# Antibody Fv substitutions against a DUF6314 domain-containing protein

The target was a DUF6314 domain-containing protein from Pseudonocardiaceae.

Target sequence: MPFAITDLTAHFAGSWRLSREIVATDGEPIGTADGEAVFTVEDGVLVYRETGRMRLGAYTGPMSRTLRYHPAGGGRAAVHFDHGGFFHDLDLSTGAWATDHPCRDDIYRGEYLVLDAGHWRQEWVVTGPAKDHVITTRFTRG

Starting Fv, numbered sequentially along each chain: VH: QVQLVQSGAEVKKPGASVKVSCKASGYSITDFSMHWVRQAPGQGLEWMGYIYPRKGQIKYNEKFKGKATMTSDTSASTAYMELSSLRSDDTAVYYCARDWFLFIDDEYWGQGTTVTVSS VL: DIVMTQSPSTLSASVGDRVTITCKASQSIRNWLAWYQQKPGKAPKLLISDQGVRLSGVPSRFSGSGSGTEFTLTISSLQPDDFATYFCQQELSDPTTFGQGTKLEIK

The two are predicted to dock like this:
Amino acid sequence: MPFAITDLTAHFAGSWRLSREIVATDGEPIGTADGEAVFTVEDGVLVYRETGRMRLGAYTGPMSRTLRYHPAGGGRAAVHFDHGGFFHDLDLSTGAWATDHPCRDDIYRGEYLVLDAGHWRQEWVVTGPAKDHVITTRFTRG
Amino acid sequence: QVQLVQSGAEVKKPGASVKVSCKASGYSITDFSMHWVRQAPGQGLEWMGYIYPRKGQIKYNEKFKGKATMTSDTSASTAYMELSSLRSDDTAVYYCARDWFLFIDDEYWGQGTTVTVSS
Amino acid sequence: DIVMTQSPSTLSASVGDRVTITCKASQSIRNWLAWYQQKPGKAPKLLISDQGVRLSGVPSRFSGSGSGTEFTLTISSLQPDDFATYFCQQELSDPTTFGQGTKLEIK
């Protein structure tokens, strides 16, 4: 049973460990990442910052990303890129959400699942002429 | 980390051909599309197309169909772009670039290969 | 093909200035516009991806705005490292196309 969210900021604020897998849609492994994500409240916006290391084949390198979750009451938000435009909507009032983000000829189809107070995950399936990836990120409150 | 290293500068006569290489390290070229972009002297950038080895997909800007041929050798971690029937207006710097992904946020470019076509 | 037109072609400015570079599309590209910086003899560097995402390691003084047919790149306080040529790129439709460039020069 998904874990319903009544206060997005209260649930997510703080630190999370992350584990990410990148595979082709046929299941072939492409890469992994490990790191941490921190949600901070800045002027009413829940700012998501991740840092860590990405492994693609035999090589490793740093990764980082910032997103801005604009709360819209309860478990709802509009998610934006850092200093950029709209990314996707979010409604975790039931603890599960599906969304998409068109990107040129490709489609990013996302799913959120909140498992309990300390565990949640995202899955993004990216398909198109030039892309064929499934990206799963698991978060554990740290 | 991720690095794209291109072959060296070329001087060619009209009518000849040239094959530019782009060797990737820090990832598997099978898993990501590789784009080719040119920049003629004093001009802006022109997208030529991409190759995506995992899906066997190649797409050319219509302007370059018949002029450019894109291939890859995944065992050598290298993408290639061949230009045929060279003319003086093919004189440019040619770049390879790995596309940016939303969860893989860096875009990487080769250093460029200058191709000069002169008689 | 979608034509991207930048203005001005050349911009002279001093360290510390706020500068704005404009890019206009021949038809709506919604928000699928990217900005690049290129220094002489170097490959272009992506600063702001389509949809306004500033890339890792790009200083916060760089920002992009706009939608539809008109877009701007703003540098809020110009630094010595920022003197370069800037290009916009539409990524809505194939072939993806670039603006002709704006050269930002030291005054």

All structures and effects here came from computational prediction, and none was measured.

## 1. VH D31G/F103Y with VL G52P

VH D31 touched target I30 and H133, VH F103 lay against target R65, Y108, W124 and I135, and VL G52 grazed target H83. The mutant was predicted to bind about as well as the parent sequence, which was kept.

VH Y103 hydrogen-bonded to target R65, Q122 and W124, and VL P52 rested on target H83, but VH G31 had no lasting contact. Gains and losses may have cancelled.

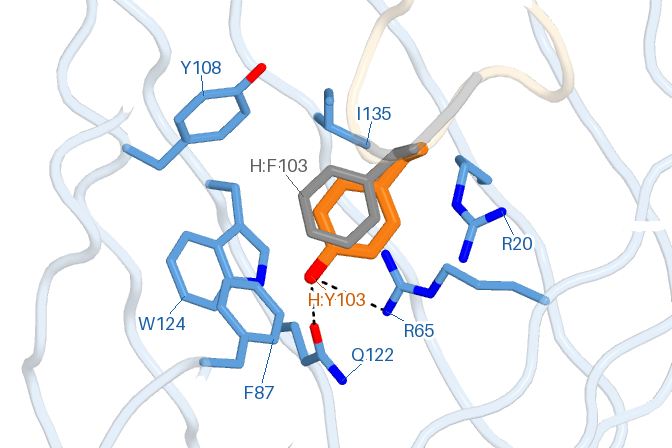
VH F103Y, with the old side chain gray, the new one orange and target residues, including R65, Q122 and W124, blue. These views use one predicted model apiece and draw its polar contacts as dashes; a bond that most other predictions lack is treated as absent in the text.

## 2. VH K55F/F103I

VH K55 touched target D132 and hydrogen-bonded to the target G128 backbone, while VH F103 sat against target Y108 and W124. Modelled binding dropped sharply, and the mutant was discarded.

No reliable complex emerged. Losing either the lysine's hydrogen bond or the ring's broad packing surface could have been responsible.

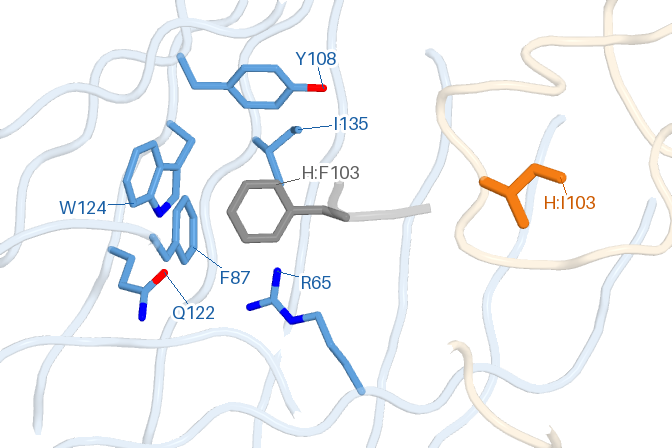
VH F103I, overlaid on the parent's pose, near target R65, Y108 and W124.

## 3. VL S56F

VL S56, in CDR-L2, had no consistent target partner. The mutant's estimated affinity was close to that of the parent sequence, so serine stayed.

The phenylalanine reached target P62, M63 and S64, but covering this extra patch apparently added little.

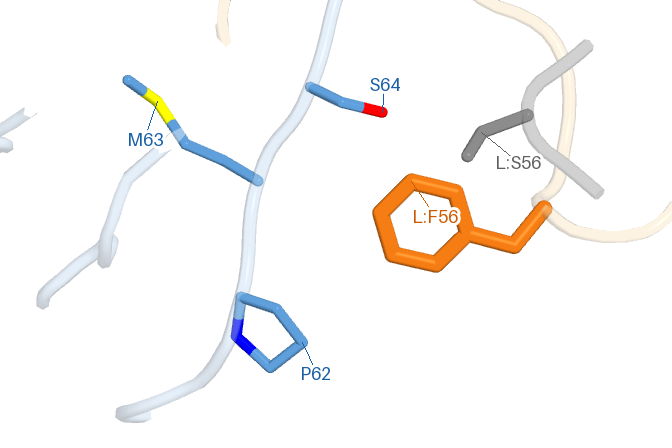
VL S56F beside target P62, M63 and S64.

## 4. VH Y52F with VL Q51D

VH Y52 lay along target A130, K131 and D132, while VL Q51 touched target F81 and hydrogen-bonded to target H101. The predicted outcome was essentially no change, and neither substitution was kept.

Both new residues preserved the packing, although VL D51 lost the hydrogen bond. Neither that bond nor the tyrosine hydroxyl seemed essential.

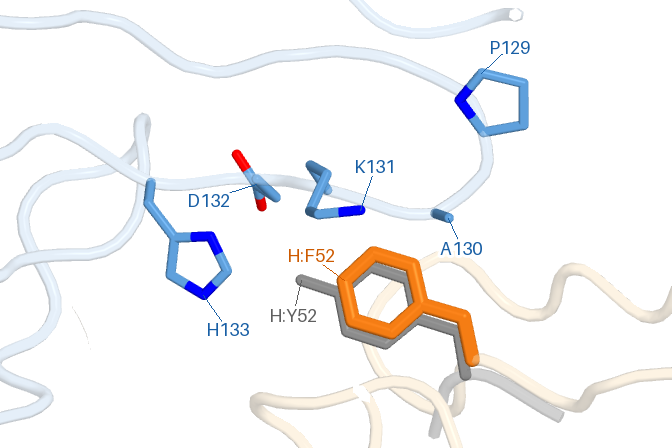
VH Y52F with target A130, K131 and D132.

## 5. VH I104L with VL T96R

VH I104 lightly brushed target I22 and M54, and VL T96 had no stable contact. Computed binding was higher, and this mutant became the parent sequence.

VH L104 still only brushed those residues, while VL R96 put a positive charge near target R104, normally an unfavorable pairing. These contacts did not explain the gain. It may have been indirect, since VH F32 now reached target H133 and VL E91 added a backbone hydrogen bond with target R104.

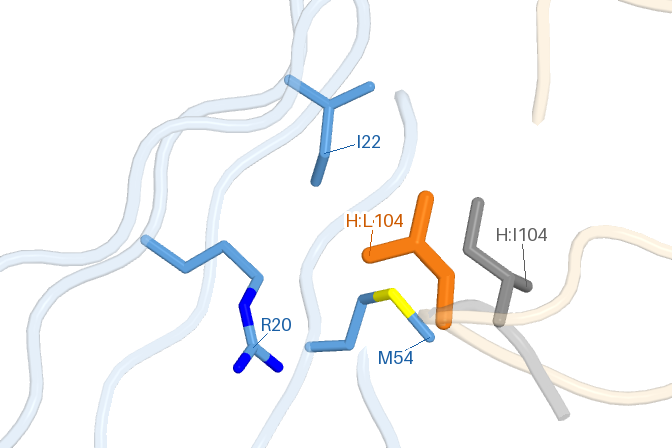
VH I104L near target R20, I22 and M54.

## 6. VH F103L with VL D94G

VH F103 nestled among target R65, Y108, W124, V126 and I135, and VL D94 sat near the similarly charged target D105. Predicted affinity decreased, and the parent sequence was retained.

VH L103 kept much of the hydrophobic packing, while VL G94 made no lasting contact. Leucine may have filled the site less well, but the pair did not isolate its effect.

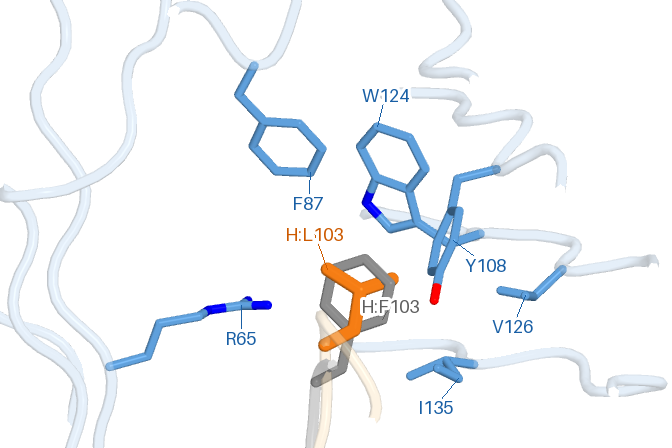
VH F103L among target F87, Y108, W124 and I135.

## 7. VL D94G

This time only VL D94, the acid near target D105, was replaced. The target was predicted to be bound less well than by the parent sequence, so aspartate stayed.

Glycine removed the apparent repulsion, but target R104 lost its salt bridge to VL D50 and backbone hydrogen bond with VL E91, pairing with VH D99 instead. A more flexible CDR-L3 may have unsettled this network. This substitution could also account for the decline in mutant 6.

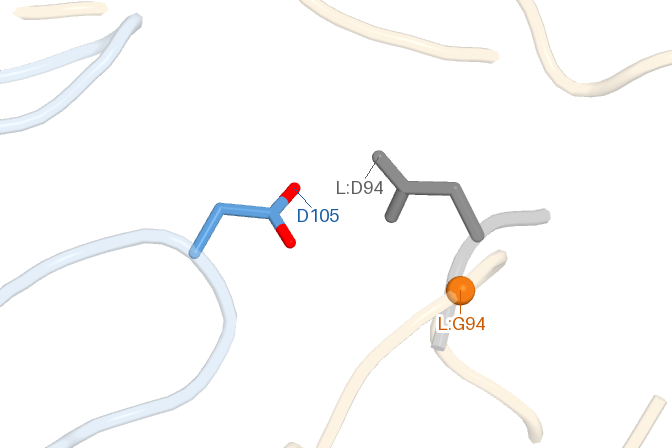
VL D94G near target D105.

## 8. VL E91Y

VL E91 held target R104 through packing, a salt bridge and a backbone hydrogen bond. Per the model, binding moved downward, and the substitution was dropped.

Tyrosine kept the backbone bond and lay against target C103 and R104, but the arginine lost its salt bridges to both VL E91 and VL D50. The bulky ring probably disturbed its surroundings without supplying enough in return.

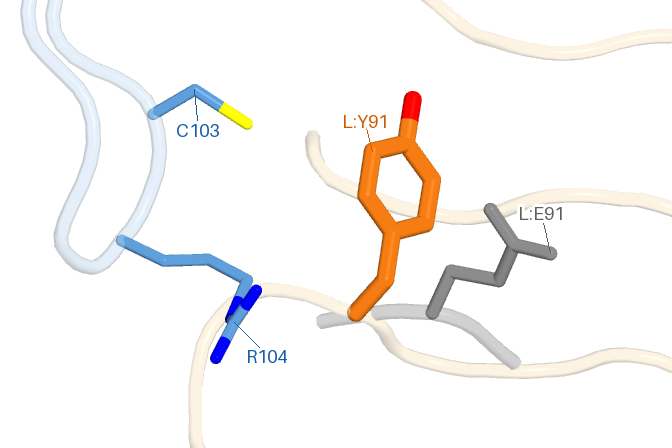
VL E91Y beside target C103 and R104.

## 9. VH F101H with VL G52N

VH F101 rested against target H133 and I135, and the VL G52 backbone hydrogen-bonded to target H83. Estimated affinity was lower than that of the parent sequence, which stayed in place.

VH H101 touched target K131 and hydrogen-bonded to target H133, while VL N52 kept the backbone bond. The histidine's polar contact may have been too weak to repay the lost hydrophobic packing, though the asparagine could also have contributed.

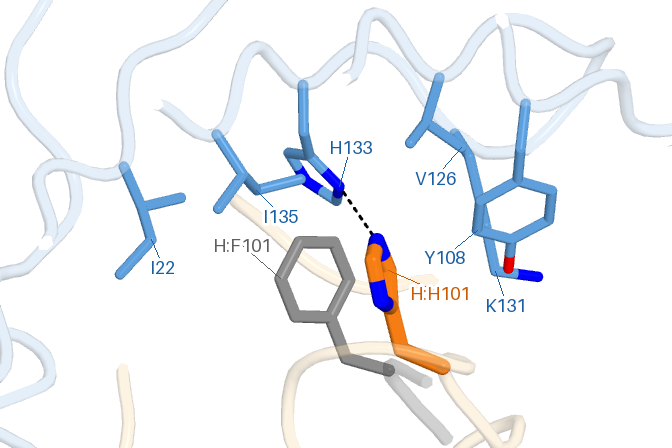
VH F101H with target K131, H133 and I135.

## 10. VH Y52H/F103Y with VL G52P

VH Y52 covered target A130 to D132, VH F103 occupied the site around target W124, and VL G52 bonded to target H83. The predicted result was a steep decline, and nothing was carried forward.

The Fv could not be placed with confidence. VH F103Y and VL G52P had been tolerated in mutant 1, casting suspicion on VH Y52H, although the sequence background also differed.

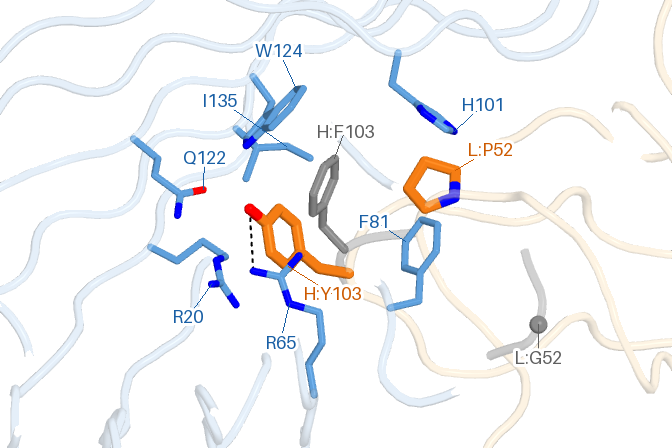
VH F103Y and VL G52P with target R65, F81, H101 and W124.

## 11. VH Y52H/L104I with VL G52Y

Besides its packing, VH Y52 hydrogen-bonded to the target D132 backbone. VH L104 skimmed target I22 and M54, and VL G52 bonded to target H83. Modelled binding was lower, leaving the parent sequence unchanged.

VH H52 retained only target A130, and VL Y52 lost the bond to target H83, although the restored VH I104 packed against target I22 and M54. Histidine again looked like a poor substitute for the larger ring, but it was never tested alone.

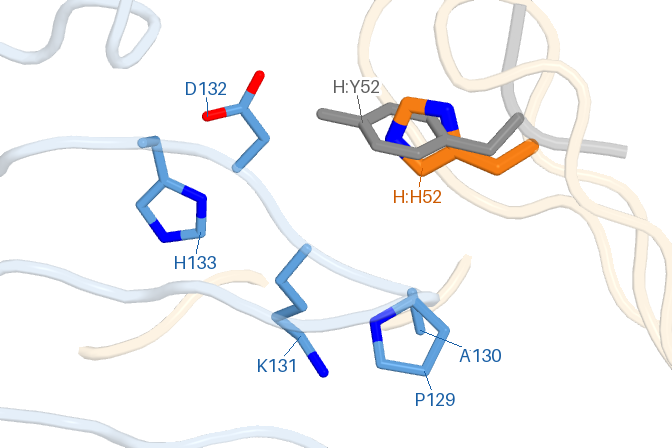
VH Y52H alongside target A130, K131 and D132.

## 12. VH F101D with VL W32N/E91Q

VH F101 contacted target H133 and I135, VL W32 lay against target C103 and R104, and VL E91 formed a salt bridge with that arginine. Predicted affinity increased, and all three substitutions entered the parent sequence.

VH D101 made a salt bridge with target K131 and a hydrogen bond to target Y108. VL N32 bonded to the backbone of target R104, which still touched VL Q91 and now paired with VH D99. VH W100 also engaged target C103 and R104.

Aspartate plausibly offered a charge match that histidine had lacked, while the arginine's new partners may have covered for the missing glutamate. No single substitution could be credited.

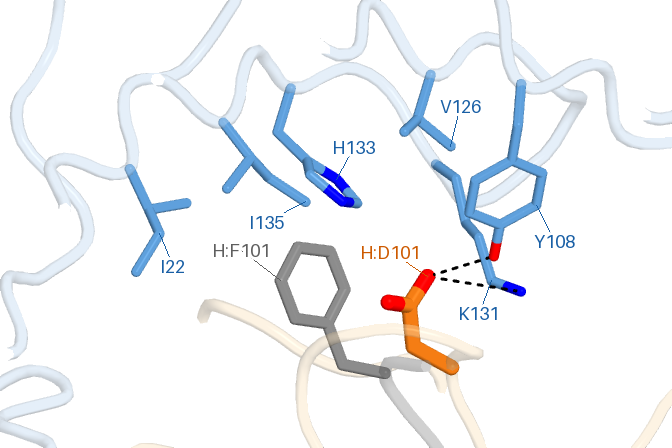
VH F101D among target Y108, K131 and H133.

## 13. VH Y52N/D99I

VH Y52 leaned on target A130 and K131, and VH D99 supplied the salt bridge to target R104. The mutant was predicted to bind far worse than the parent sequence and was set aside.

There was no trustworthy structure to inspect. Removing a ring and a charge partner together probably weakened two separate anchors.

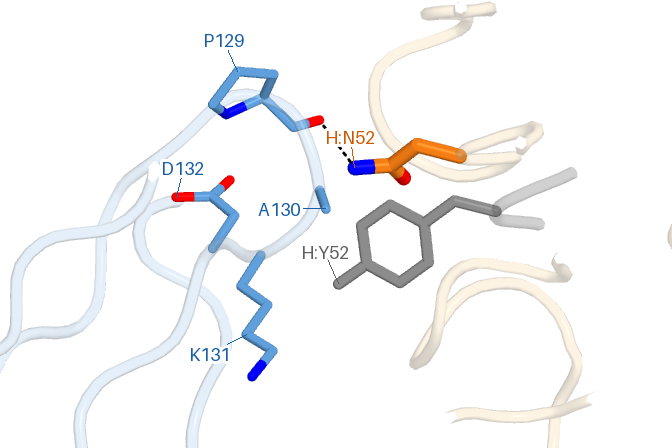
VH Y52N near target A130, K131 and D132.

## 14. VH D31M

VH D31, in CDR-H1, now touched only target I30. Computed binding moved upward, making this mutant the parent sequence.

Methionine reached both target I30 and L56, and a flexible nonpolar chain likely suited them better than a carboxylate did. Elsewhere, VH Y52 and R54 gained polar contacts with target D132, and VH D101 hydrogen-bonded to target H133.

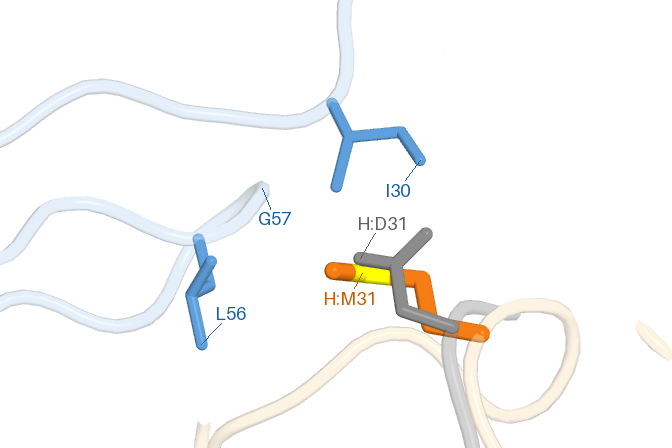
VH D31M beside target I30, L56 and G57.

## 15. VH D101L with VL D50R/Q91R

VH D101 hydrogen-bonded to target Y108 and H133 and touched target K131. VL Q91 lay against target R104, while VL D50 had no persistent contact. The predicted outcome was a large decline, and the mutant was rejected.

No dependable binding arrangement was found. Leucine could not make the aspartate's side-chain bonds, and two more arginines may have repelled target R104.

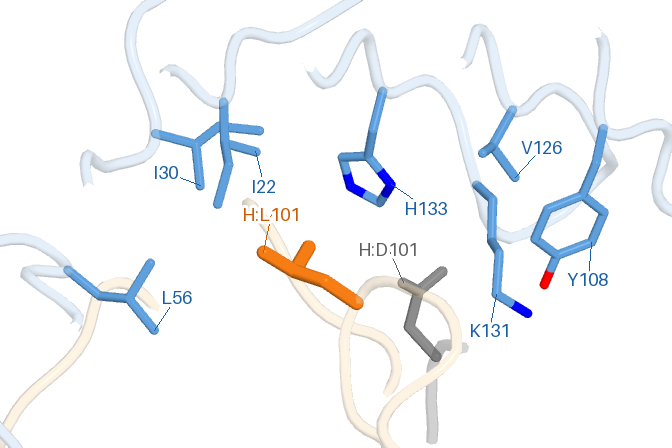
VH D101L with target Y108, K131 and H133.

## 16. VH R54L/L104F with VL N32T

VH R54 formed salt bridges with target D26, E28 and D132, VH L104 contacted target I22, H133 and I135, and VL N32 bonded to the target R104 backbone. Estimated affinity fell below that of the parent sequence, which was kept.

VH L54 touched target I30, VH F104 added target M54, and VL T32 touched target R104 without the hydrogen bond. The added packing apparently failed to replace the lost polar interactions.

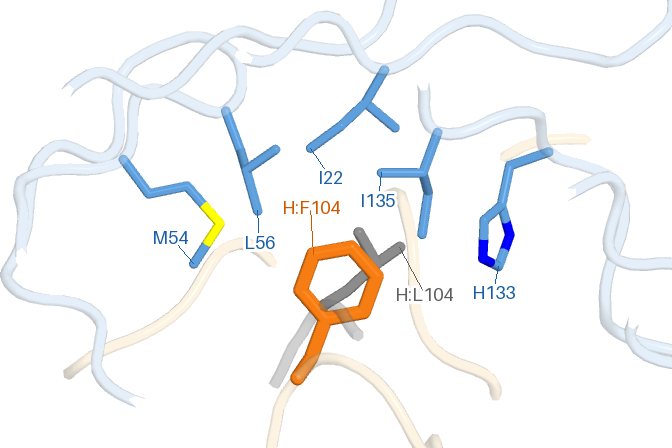
VH L104F among target I22, M54, H133 and I135.

## 17. VH Y52F with VL R54L

VH Y52 touched target A130 and K131 and hydrogen-bonded to target D132, while VL R54 grazed target H83. Predicted binding held roughly steady, and neither substitution was adopted.

VH F52 kept contact with target A130, and VL L54 settled against target H83. As in mutant 4, the hydroxyl appeared dispensable.

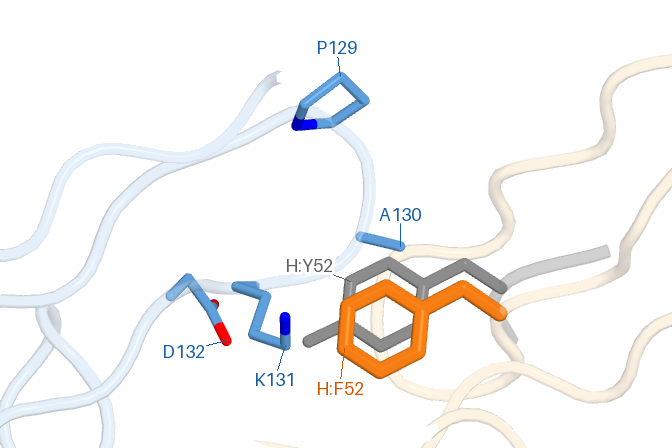
VH Y52F near target P129, A130, K131 and D132.

## The final design and what the predictions favored

Mutant 14 was the best overall, carrying VH D31M/F101D/I104L and VL W32N/E91Q/T96R. It had a confidently modelled interface and was predicted to bind far better than the starting Fv.

Final sequence: VH: QVQLVQSGAEVKKPGASVKVSCKASGYSITMFSMHWVRQAPGQGLEWMGYIYPRKGQIKYNEKFKGKATMTSDTSASTAYMELSSLRSDDTAVYYCARDWDLFLDDEYWGQGTTVTVSS VL: DIVMTQSPSTLSASVGDRVTITCKASQSIRNNLAWYQQKPGKAPKLLISDQGVRLSGVPSRFSGSGSGTEFTLTISSLQPDDFATYFCQQQLSDPRTFGQGTKLEIK

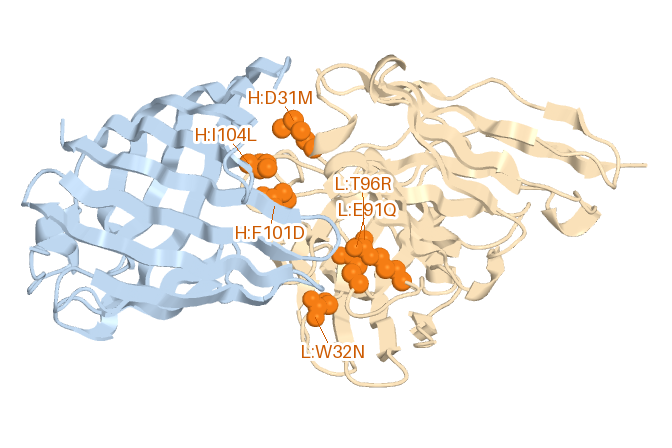
The final complex, with the target pale blue, the binder pale orange and side chains differing from the start as orange spheres.

The predictions favored a CDR-H3 combining hydrophobic and acidic side chains. VH L102, F103 and L104 covered a surface including target F81, Y108, W124 and I135. VH D101 bonded to target Y108 and H133, while VH D99 and W100 surrounded target R104 together with the neutral, polar VL N32 and Q91.

Around that core, they favored a nonpolar side chain at VH 31, the only gain traced to a single substitution. Combined mutants suggested tyrosine or phenylalanine at VH 52, an aromatic ring at VH 103, and arginine at VH 54 facing the target's acids.

The clearest substitutions to avoid were VL D94G and VL E91Y, each unfavorable alone. With less certainty, the predictions also argued against making VH K55, D99 or D101 hydrophobic, or placing arginines at VL 50 and 91.